# Substitutions in a minibinder against a Chlamydiia glycosyl transferase

The target was a glycosyl transferase from Chlamydiia, possibly a single domain of it.

Target sequence: MISTAWNQEHYCGGDGVIVAADMQQEWILKWWWNHYSASNSSPVTFFDLGMSKSASLWCQSKGTVIPFSLPQSTFKSQSEIPLDTQKTWESYNSSRVWECRNQWLHKPFLILQSPYDRTLWIDIDCEVKQSLTPLFSYCDTHDGISMVLLYLKEATVINSGVVVARRHAPAFSYWAESVLEKKAVCDETALIEAQKKHPIHIHPLPLEFNFLSFWKTPSKMGIVHHNGESGKHEILKQVK

Starting binder: SELLEALIKMIEEILKAIEKYGNDSDKLAEEVEKIIDKYYKKIKKVEEKTGVDSDEVYEAIKQIAYLAAFIAALLK

The two are predicted to dock like this:
């Protein structure tokens, strides 16, 4: 049985950042750290989702490393997804969705493992450009969860690339439970489904701290999110 | 799919608007909003007409919202 409770095993308190990588993403770690550490000194926990030994050792030289994985049976395989749905997911997420989806769905479970009182989750493909210290207080709200919200007409769209989390906030347990229902393509749609069952008020995080880059990055961004395969190509151009 | 084709066409219209009105940020903002409104309505009509599943509609709306926020930030 997979736990959806906040885990106290690694608890050390305070404010801290969590990031995760597997073997497919570990090439990004040094780039991420170089940008993060230029403006930030808050402690970092690296969740090891299947890194090489050398990547894990490198992470240990920078912060705490916690191995974590969920059983493969936790998530539907590609063959368990209707063909029309497979085509839809591939159109918006590329064929790499089948390599990446399980990792995306780990996110609420990884947040629940956090050692900190106030946690800042950052996707590995996010370029940190400013001090993030002001962001920790964004979870000092009734429901203890903050991320960028986008509004389009009557629709509200969330982006979970940066999440601020208060320890023990029930929202993260509800999010993890929603992932275990096995219906969602990604962590974001699992959170939307959780909001249908539970009153979860997400406190808005300023857009400049999770800004999706397309053609050009505006000059005053705190975190630039290099989303998708085009984002990975941009990061590759920056890596020596 | 019909929704992905609509998204691509919206992006093309926005790029043309940027080229045409790039020296007039107020006019460009007005034109981009009209383009976004047009394609949002088209997405909603496709949803009503064909019964497109919620994942595809959500993804189309999400991509438009991200692009709108990106353009708004560039115009500041």
């Amino acid at each position: 049985m997979i736990s959806t409770a906040w885990n106290q095993e690694h608890y050390c308190g305070g404010d801290g950042v969590i990031v995760a990588a597997d073997m497919q993403q570990e090439w990004i770690l040094k780039w991420w750290w170089n940008h993060y550490s230029a403006s930030n000194s808050s402690p970092v926990t690296f969740f090891d989702l299947g890194m090489s030994k050398s990547a894990s050792l490198w992470c240990q030289s920078k912060g705490t490393v916690i191995p974590f994985s969920l059983p493969q049976s936790t998530f539907k395989s590609q063959s368990e997804i209707p063909l029309d749905t497979q085509k839809t997911w591939e159109s918006y997420n590329s064929s790499r969705v089948w390599e990446c989806r399980n990792q995306w769905l780990h996110k609420p479970f990884l947040i629940l493992q956090s050692p900190y009182d106030r946690t800042l989750w950052i996707d590995i493909d996010c370029e940190v450009k400013q001090s993030l210290t002001p962001l920790f207080s964004y979870c000092d709200t009734h429901d203890g969860i903050s991320m960028v919200l986008l509004y389009l007409k009557e629709a509200t769209v969330i982006n979970s690339g940066v999440v601020v989390a208060r320890r023990h906030a029930p929202a993260f347990s509800y999010w993890a439970e929603s992932v275990l229902e096995k219906k969602a393509v990604c962590d974001e749609t699992a959170l939307i489904e959780a909001q249908k069952k539970h009153p979860i008020h997400i406190h808005p995080l300023p857009l400049e701290f999770n800004f999706l880059s397309f053609w050009k990055t505006p000059s005053k961004m705190g975190i630039v999110h290099h989303n998708g395969e085009s984002g990975k190509h941009e990061i590759l151009k920056q890596v020596k | 799919s019909e929704l992905l084709e609509a998204l691509i066409k919206m992006i093309e219209e926005i790029l043309k608007a940027i080229e045409k009105y790039g020296n007039d940020s107020d006019k460009l903002a007005e034109e981009v909003e009209k383009i976004i409104d047009k394609y949002y309505k088209k997405i909603k009509k496709v949803e009503e007409k064909t019964g497109v599943d919620s994942d595809e509609v959500y993804e189309a709306i999400k991509q438009i919202a991200y692009l709108a926020a990106f353009i708004a930030a560039l115009l500041k």

Every structure described here, and every gain, loss or lack of change in binding, was a computational estimate rather than a measurement.

## 1. Y40K/A65Y/F70W

The Y40K/A65Y/F70W mutant, built from the starting design, was predicted to be a far weaker binder. Binder Y40, on helix 2, had lain against target L152, K153 and E154, hydrogen-bonding to E154. On helix 3, A65 had faced target L150, L152 and V157, and F70 the stretch around target F214. The mutant could not be placed reliably, so crowding by the larger rings was only a possible explanation.

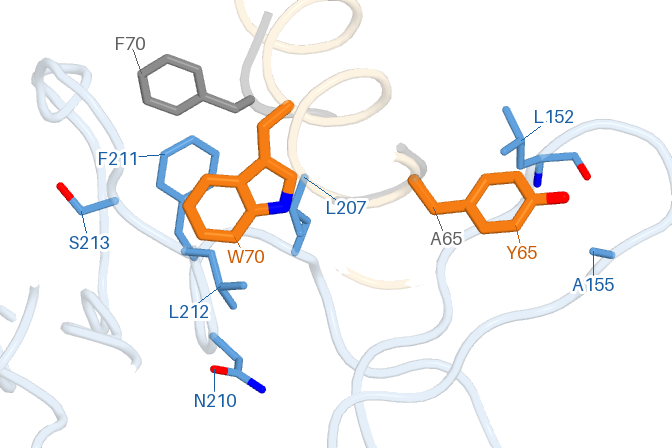
F70W and A65Y, laid onto the earlier pose near target L152, F211 and L212, with old side chains gray, new ones orange and target residues blue. In every panel, a dashed line is a polar contact in that particular model; the discussion ignores those that don't recur across predictions.

## 2. E59L/A68Q

For E59L/A68Q, the predicted strength of binding grew greatly. In helix 3, E59 had rested against target Y92, whereas L59 met target W89, plausibly a good partner for a nonpolar side chain. Q68 hydrogen-bonded to the backbone of target Y151, where alanine had made no lasting contact. Binder D53 also gained a hydrogen bond to target T85. Either substitution could have driven the gain, and both were carried forward in the current lead.

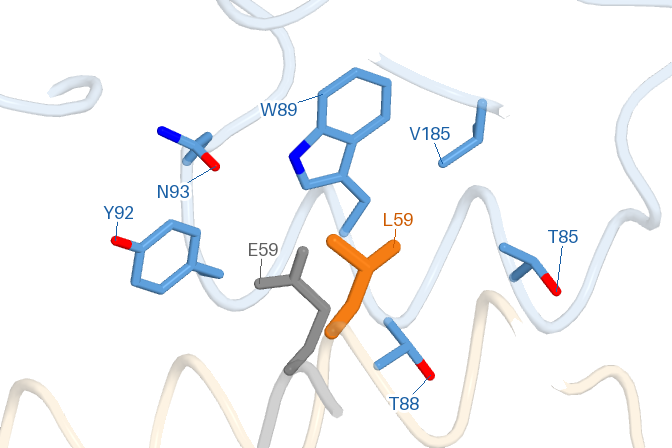
E59L with target W89, Y92 and V185.

## 3. K62S/A65I

The computed outcome for K62S/A65I was a large loss of affinity. Binder K62 had lain along target V157 and formed a salt bridge with E188; the short, neutral serine lost the bridge and only grazed V157. I65 added contact with target Y151, but binder L59 left target W89. The missing charge and the extra bulk were both plausible causes.

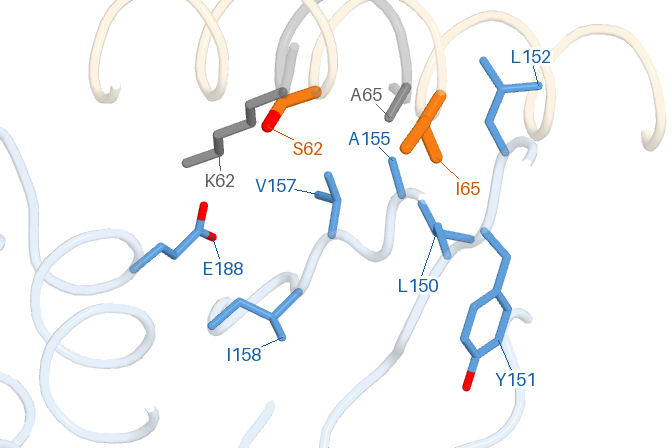
A65I and K62S with target L150, Y151, L152, V157 and E188.

## 4. D53R/A65Y/A73L

The modelled interaction between the target and D53R/A65Y/A73L suffered badly. The loop residue at binder position 53 traded its hydrogen bond to target T85 for a backbone one to K196. Y65 left target V157 and reached Y151 and W215, while L73 met W215 instead of F211. The binder shifted as a whole, suggesting that the larger side chains did not fit its previous position.

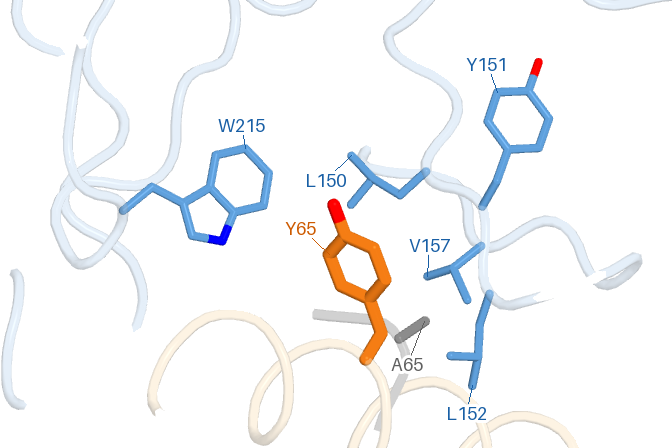
A65Y with target L150, Y151, L152, V157 and W215.

## 5. S1V/K62R/L74A

With S1V/K62R/L74A, the predicted affinity fell. The binder's first residue still touched target D84, and R62 preserved both the V157 contact and the E188 salt bridge. Binder L74 had rested on target K216 and P218, but alanine hardly reached P218. That lost packing may have mattered, as may the disappearance of a salt bridge between binder K44 and target E154.

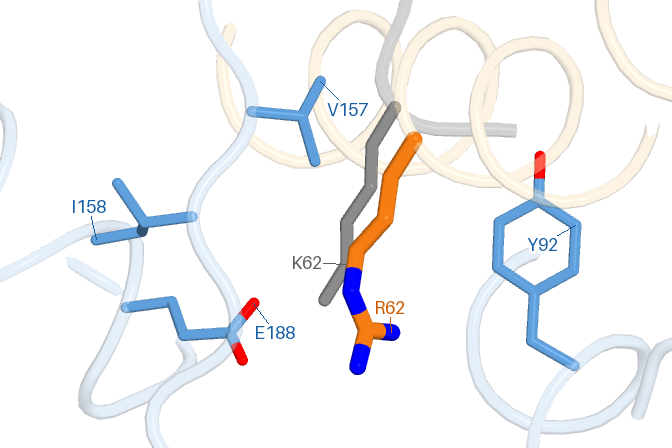
K62R with target V157 and E188.

## 6. D53S/E56R/L59Y

Made from the current lead, D53S/E56R/L59Y was expected to bind far more weakly. S53 lost the hydrogen bond to target T85, and Y59 sat against Y92 instead of W89. On helix 3, R56 turned an unfavorable proximity to target D84 into a salt bridge, but gave up the glutamate's packing on T85 and T88 and its hydrogen bond to T88. The better charge pairing apparently could not offset these losses.

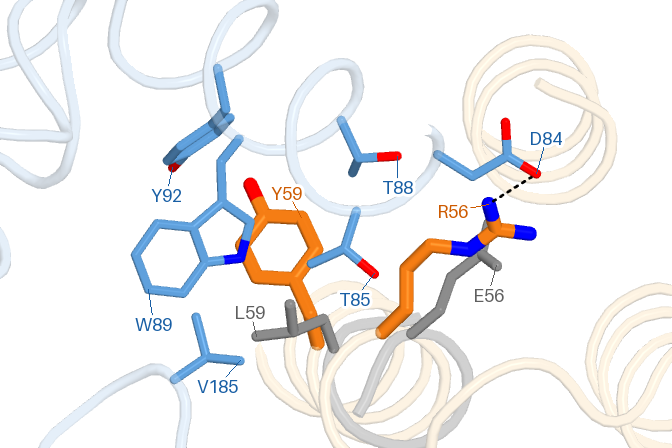
E56R and L59Y with target D84, T88, W89 and Y92.

## 7. Y40A/Q63E/L67F

For Y40A/Q63E/L67F, the computed binding strength shrank sharply, and no dependable binding position emerged. Alanine removed the ring that had covered target L152, K153 and E154. On helix 3, Q63 had touched target Y92, and L67 had touched F214 and W215. As in mutant 1, replacing binder Y40 accompanied a lost pose, which suggested an anchoring role without isolating it.

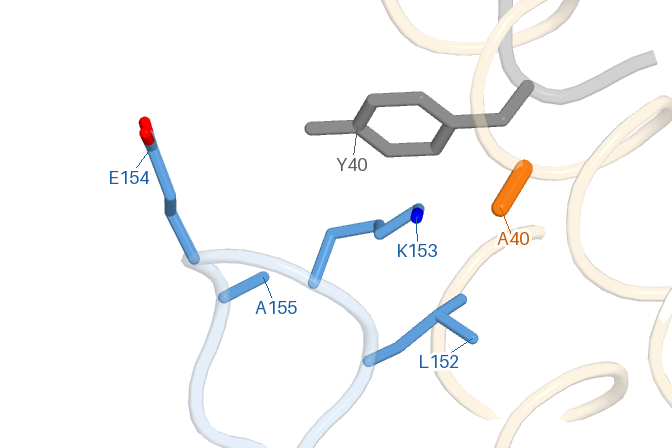
Y40A with target L152, K153 and E154.

## 8. D53L/K62F

The prediction for D53L/K62F was a steep loss of affinity. Neither nonpolar replacement could supply the original polar interaction: the hydrogen bond from binder D53 to target T85, or the salt bridge from binder K62 to target E188. Those losses were a reasonable explanation, but the mutant's placement was too uncertain to confirm it.

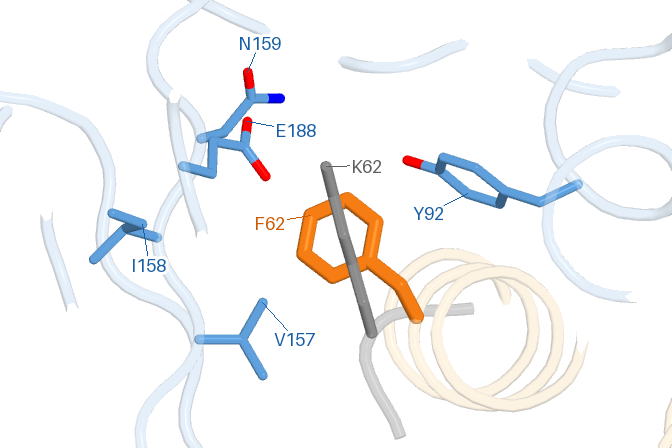
K62F, laid onto the earlier pose, with target V157 and E188.

## 9. S1F/E56T/F70I

The predicted interaction of S1F/E56T/F70I with the target deteriorated greatly. F1 touched target K87 instead of D84, and T56 hydrogen-bonded to T85 instead of T88. Binder F70 had spanned target F211 and S213 through K216, whereas isoleucine retained F211 and F214. Binder A65 also lost target L152, and L67 lost F214. Packing thinned in several places, with no single substitution clearly responsible.

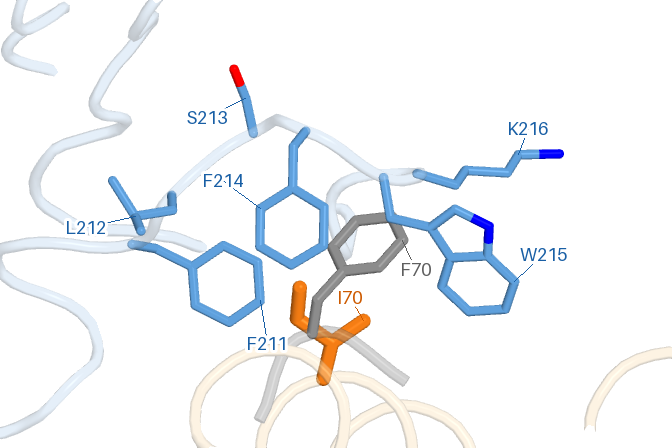
F70I with target F211, F214, W215 and K216.

## 10. D55E/A69V/F70L

With D55E/A69V/F70L, all in helix 3, the predicted affinity rose. D55 had simply touched target V185. The longer glutamate hydrogen-bonded to target W89, T189 and the V185 backbone, and also lay against A184. V69 settled against target L150 and W215, where alanine had made only glancing contacts, while L70 merely brushed F214 and W215.

The binder shifted, gaining hydrogen bonds from S54 to target K196 and from Y58 to the I158 backbone. It lost the contacts of D53 with target T85, L59 with W89 and L15 with W215. The reach of E55 and the fuller packing of V69 probably outweighed those losses, though neither was tested alone. All three substitutions joined the current lead.

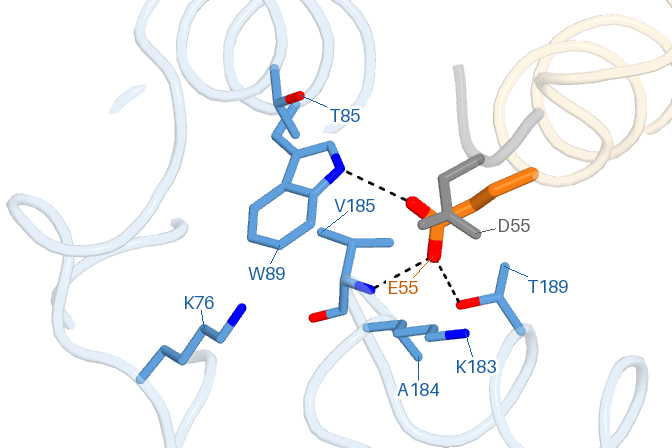
D55E with target W89, A184, V185 and T189.

## 11. L4F/D37N/K41D

Built from the new lead, L4F/D37N/K41D was predicted to be neither stronger nor weaker, and was not retained. F4, on helix 1, made fuller contact with target S91 and Y92. On helix 2, N37 lost the salt bridge to target K153, but D41 formed one, perhaps compensating. Binder Q68 lost its hydrogen bond to the target Y151 backbone.

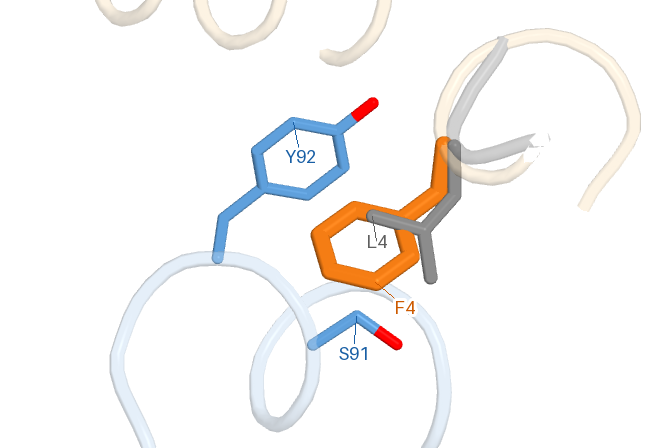
L4F with target S91 and Y92.

## 12. K9Q/A29G/Y66H

For K9Q/A29G/Y66H, the modelled binding strength held about steady, and the current lead stayed. Binder positions 9 and 29 had no lasting target contact before or after. On helix 3, H66 lost the tyrosine's packing on target L150 and F214 and its hydrogen bond to N159. It still touched L212 and W215 and kept a backbone hydrogen bond to W215, which may have been enough.

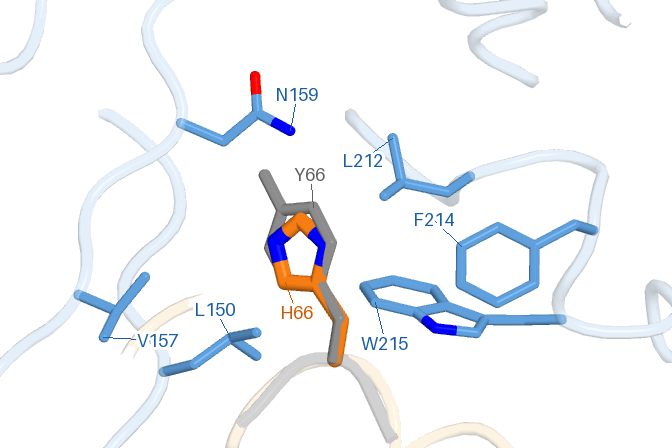
Y66H with target L150, N159, L212, F214 and W215.

## 13. E55A/I64H

The computed result for E55A/I64H was a large loss of affinity. Alanine removed the hydrogen bonds from binder position 55 to target W89, T189 and the V185 backbone, and binder S54 lost its bond to target K196. H64 still touched target L152, as isoleucine had. The result supported a role for E55, although placing a polar ring against leucine could also have been costly.

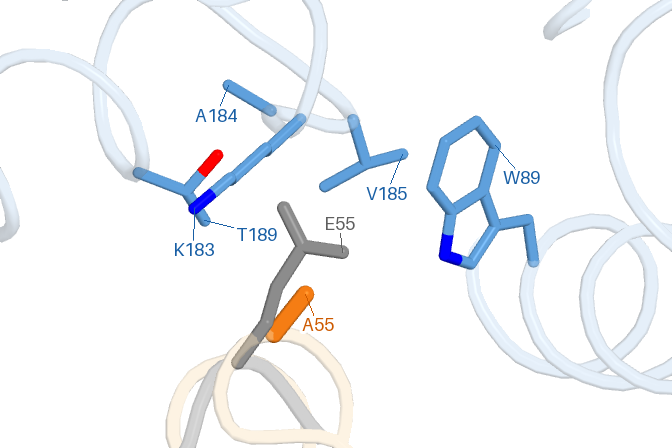
E55A with target W89, V185 and T189.

## 14. I36K/A60L/A65F

The modelled interaction with I36K/A60L/A65F suffered severely, leaving no credible pose. Binder I36, on helix 2, had only skimmed target L152. On helix 3, A60 had sat against target Y92, and A65 against L150 and V157. Tyrosine, isoleucine and now phenylalanine at position 65 had all accompanied large predicted losses, suggesting limited room there, though other substitutions were always present.

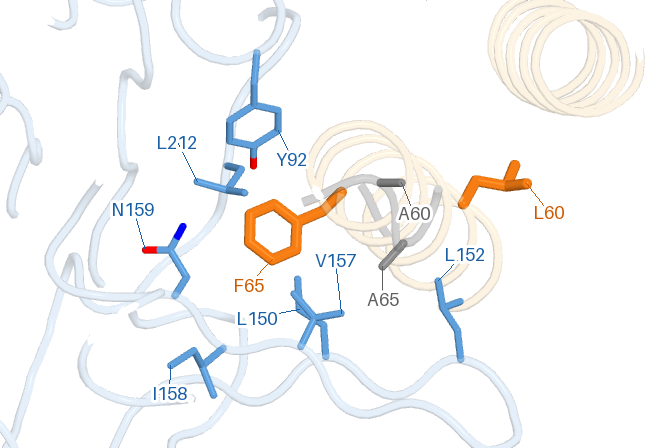
A65F and A60L with target Y92, L150 and V157.

## 15. L15D/S54D

With L15D/S54D, the predicted affinity stayed roughly where it was, and neither substitution was kept. Binder position 15, on helix 1, made no persistent target contact in either form. Early in helix 3, S54 had hydrogen-bonded to target E193 and K196, whereas aspartate formed a salt bridge with K196 alone. The exchange appeared to be about even.

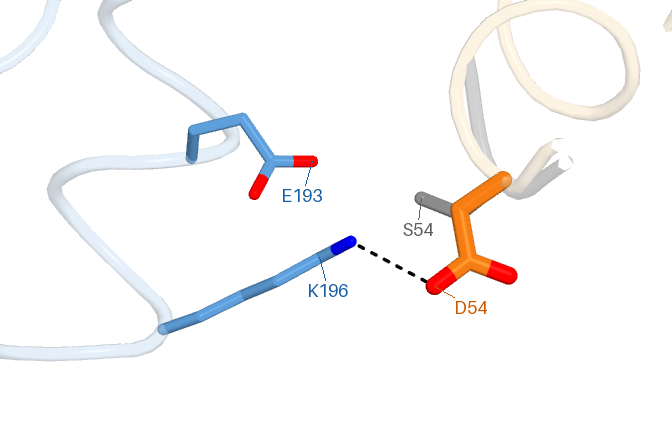
S54D with target E193 and K196.

## 16. D37E/S54D/E56L

The D37E/S54D/E56L mutant was predicted to bind more weakly than the current lead. E37 kept the salt bridge to target K153. D54 again paired with target K196, but now lay near the like-charged E193. L56 touched target T85 and T88, losing the glutamate's packing and hydrogen bond with Y92. Binder A60 also left Y92, and E55 lost its bond to target W89. Since S54D had been tolerated in mutant 15, E56L seemed the likelier cause.

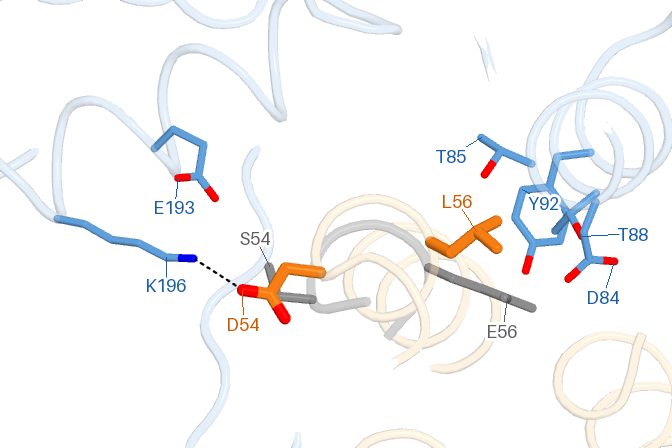
E56L and S54D with target T88, Y92, E193 and K196.

## 17. L4F/L59F

For L4F/L59F, the expected binding strength shrank. F4 lay against target S91 and Y92 and gained a backbone hydrogen bond to Y92. F59 kept the leucine's contact with Y92 and added V185, while binder S54 lost its hydrogen bond to target K196. The contacts did not readily explain the decline. L4F had been tolerated in mutant 11, which pointed tentatively to L59F.

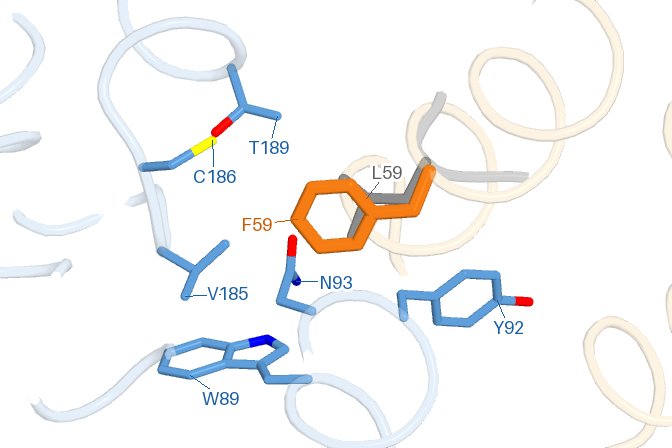
L59F with target W89, Y92 and V185.

## What the predictions favored

The best design was mutant 10, which carried D55E/E59L/A68Q/A69V/F70L. It was predicted to bind far better than the starting design, with a confidently modelled interface.

Final sequence: SELLEALIKMIEEILKAIEKYGNDSDKLAEEVEKIIDKYYKKIKKVEEKTGVDSEEVYLAIKQIAYLQVLIAALLK

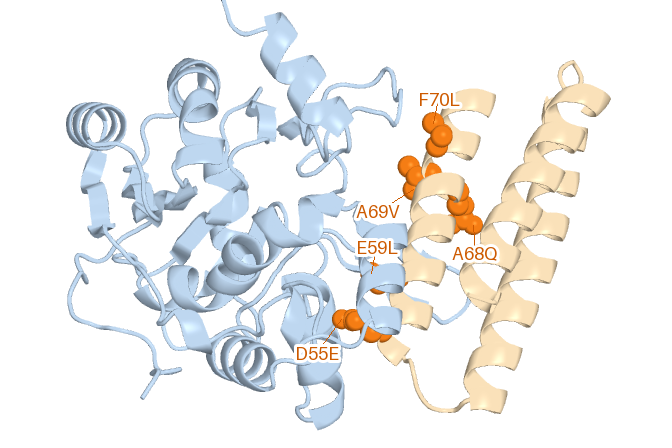
The final complex, with the target pale blue, the binder pale orange and side chains that differ from the start as orange spheres.

Helix 3 carried most of the interface. At its start, the predictions favored polar side chains: serine or aspartate at position 54 for target K196, E55 for W89, V185 and T189, and E56 for T88 and Y92. Further along, they favored L59 against target Y92 and K62 paired with E188. Binder Y58 covered target V157, T189 and I192, but was never varied.

The target's nonpolar surface around L150, L152, V157 and W215 was best served by a small A65 flanked by I61, I64 and V69. Binder Q68 reached the target Y151 backbone, and position 66 accepted tyrosine or histidine. On helix 2, the predictions favored keeping Y40 against target L152 through E154, with an acidic side chain at 37 or 41 for K153.

The changes to avoid were enlarging A65, replacing Y40, E56 or K62, cutting E55 back to alanine and putting an aromatic ring at position 59. Each appeared only alongside other substitutions, so these cautions remained inferences. Added contacts alone did not ensure a predicted gain.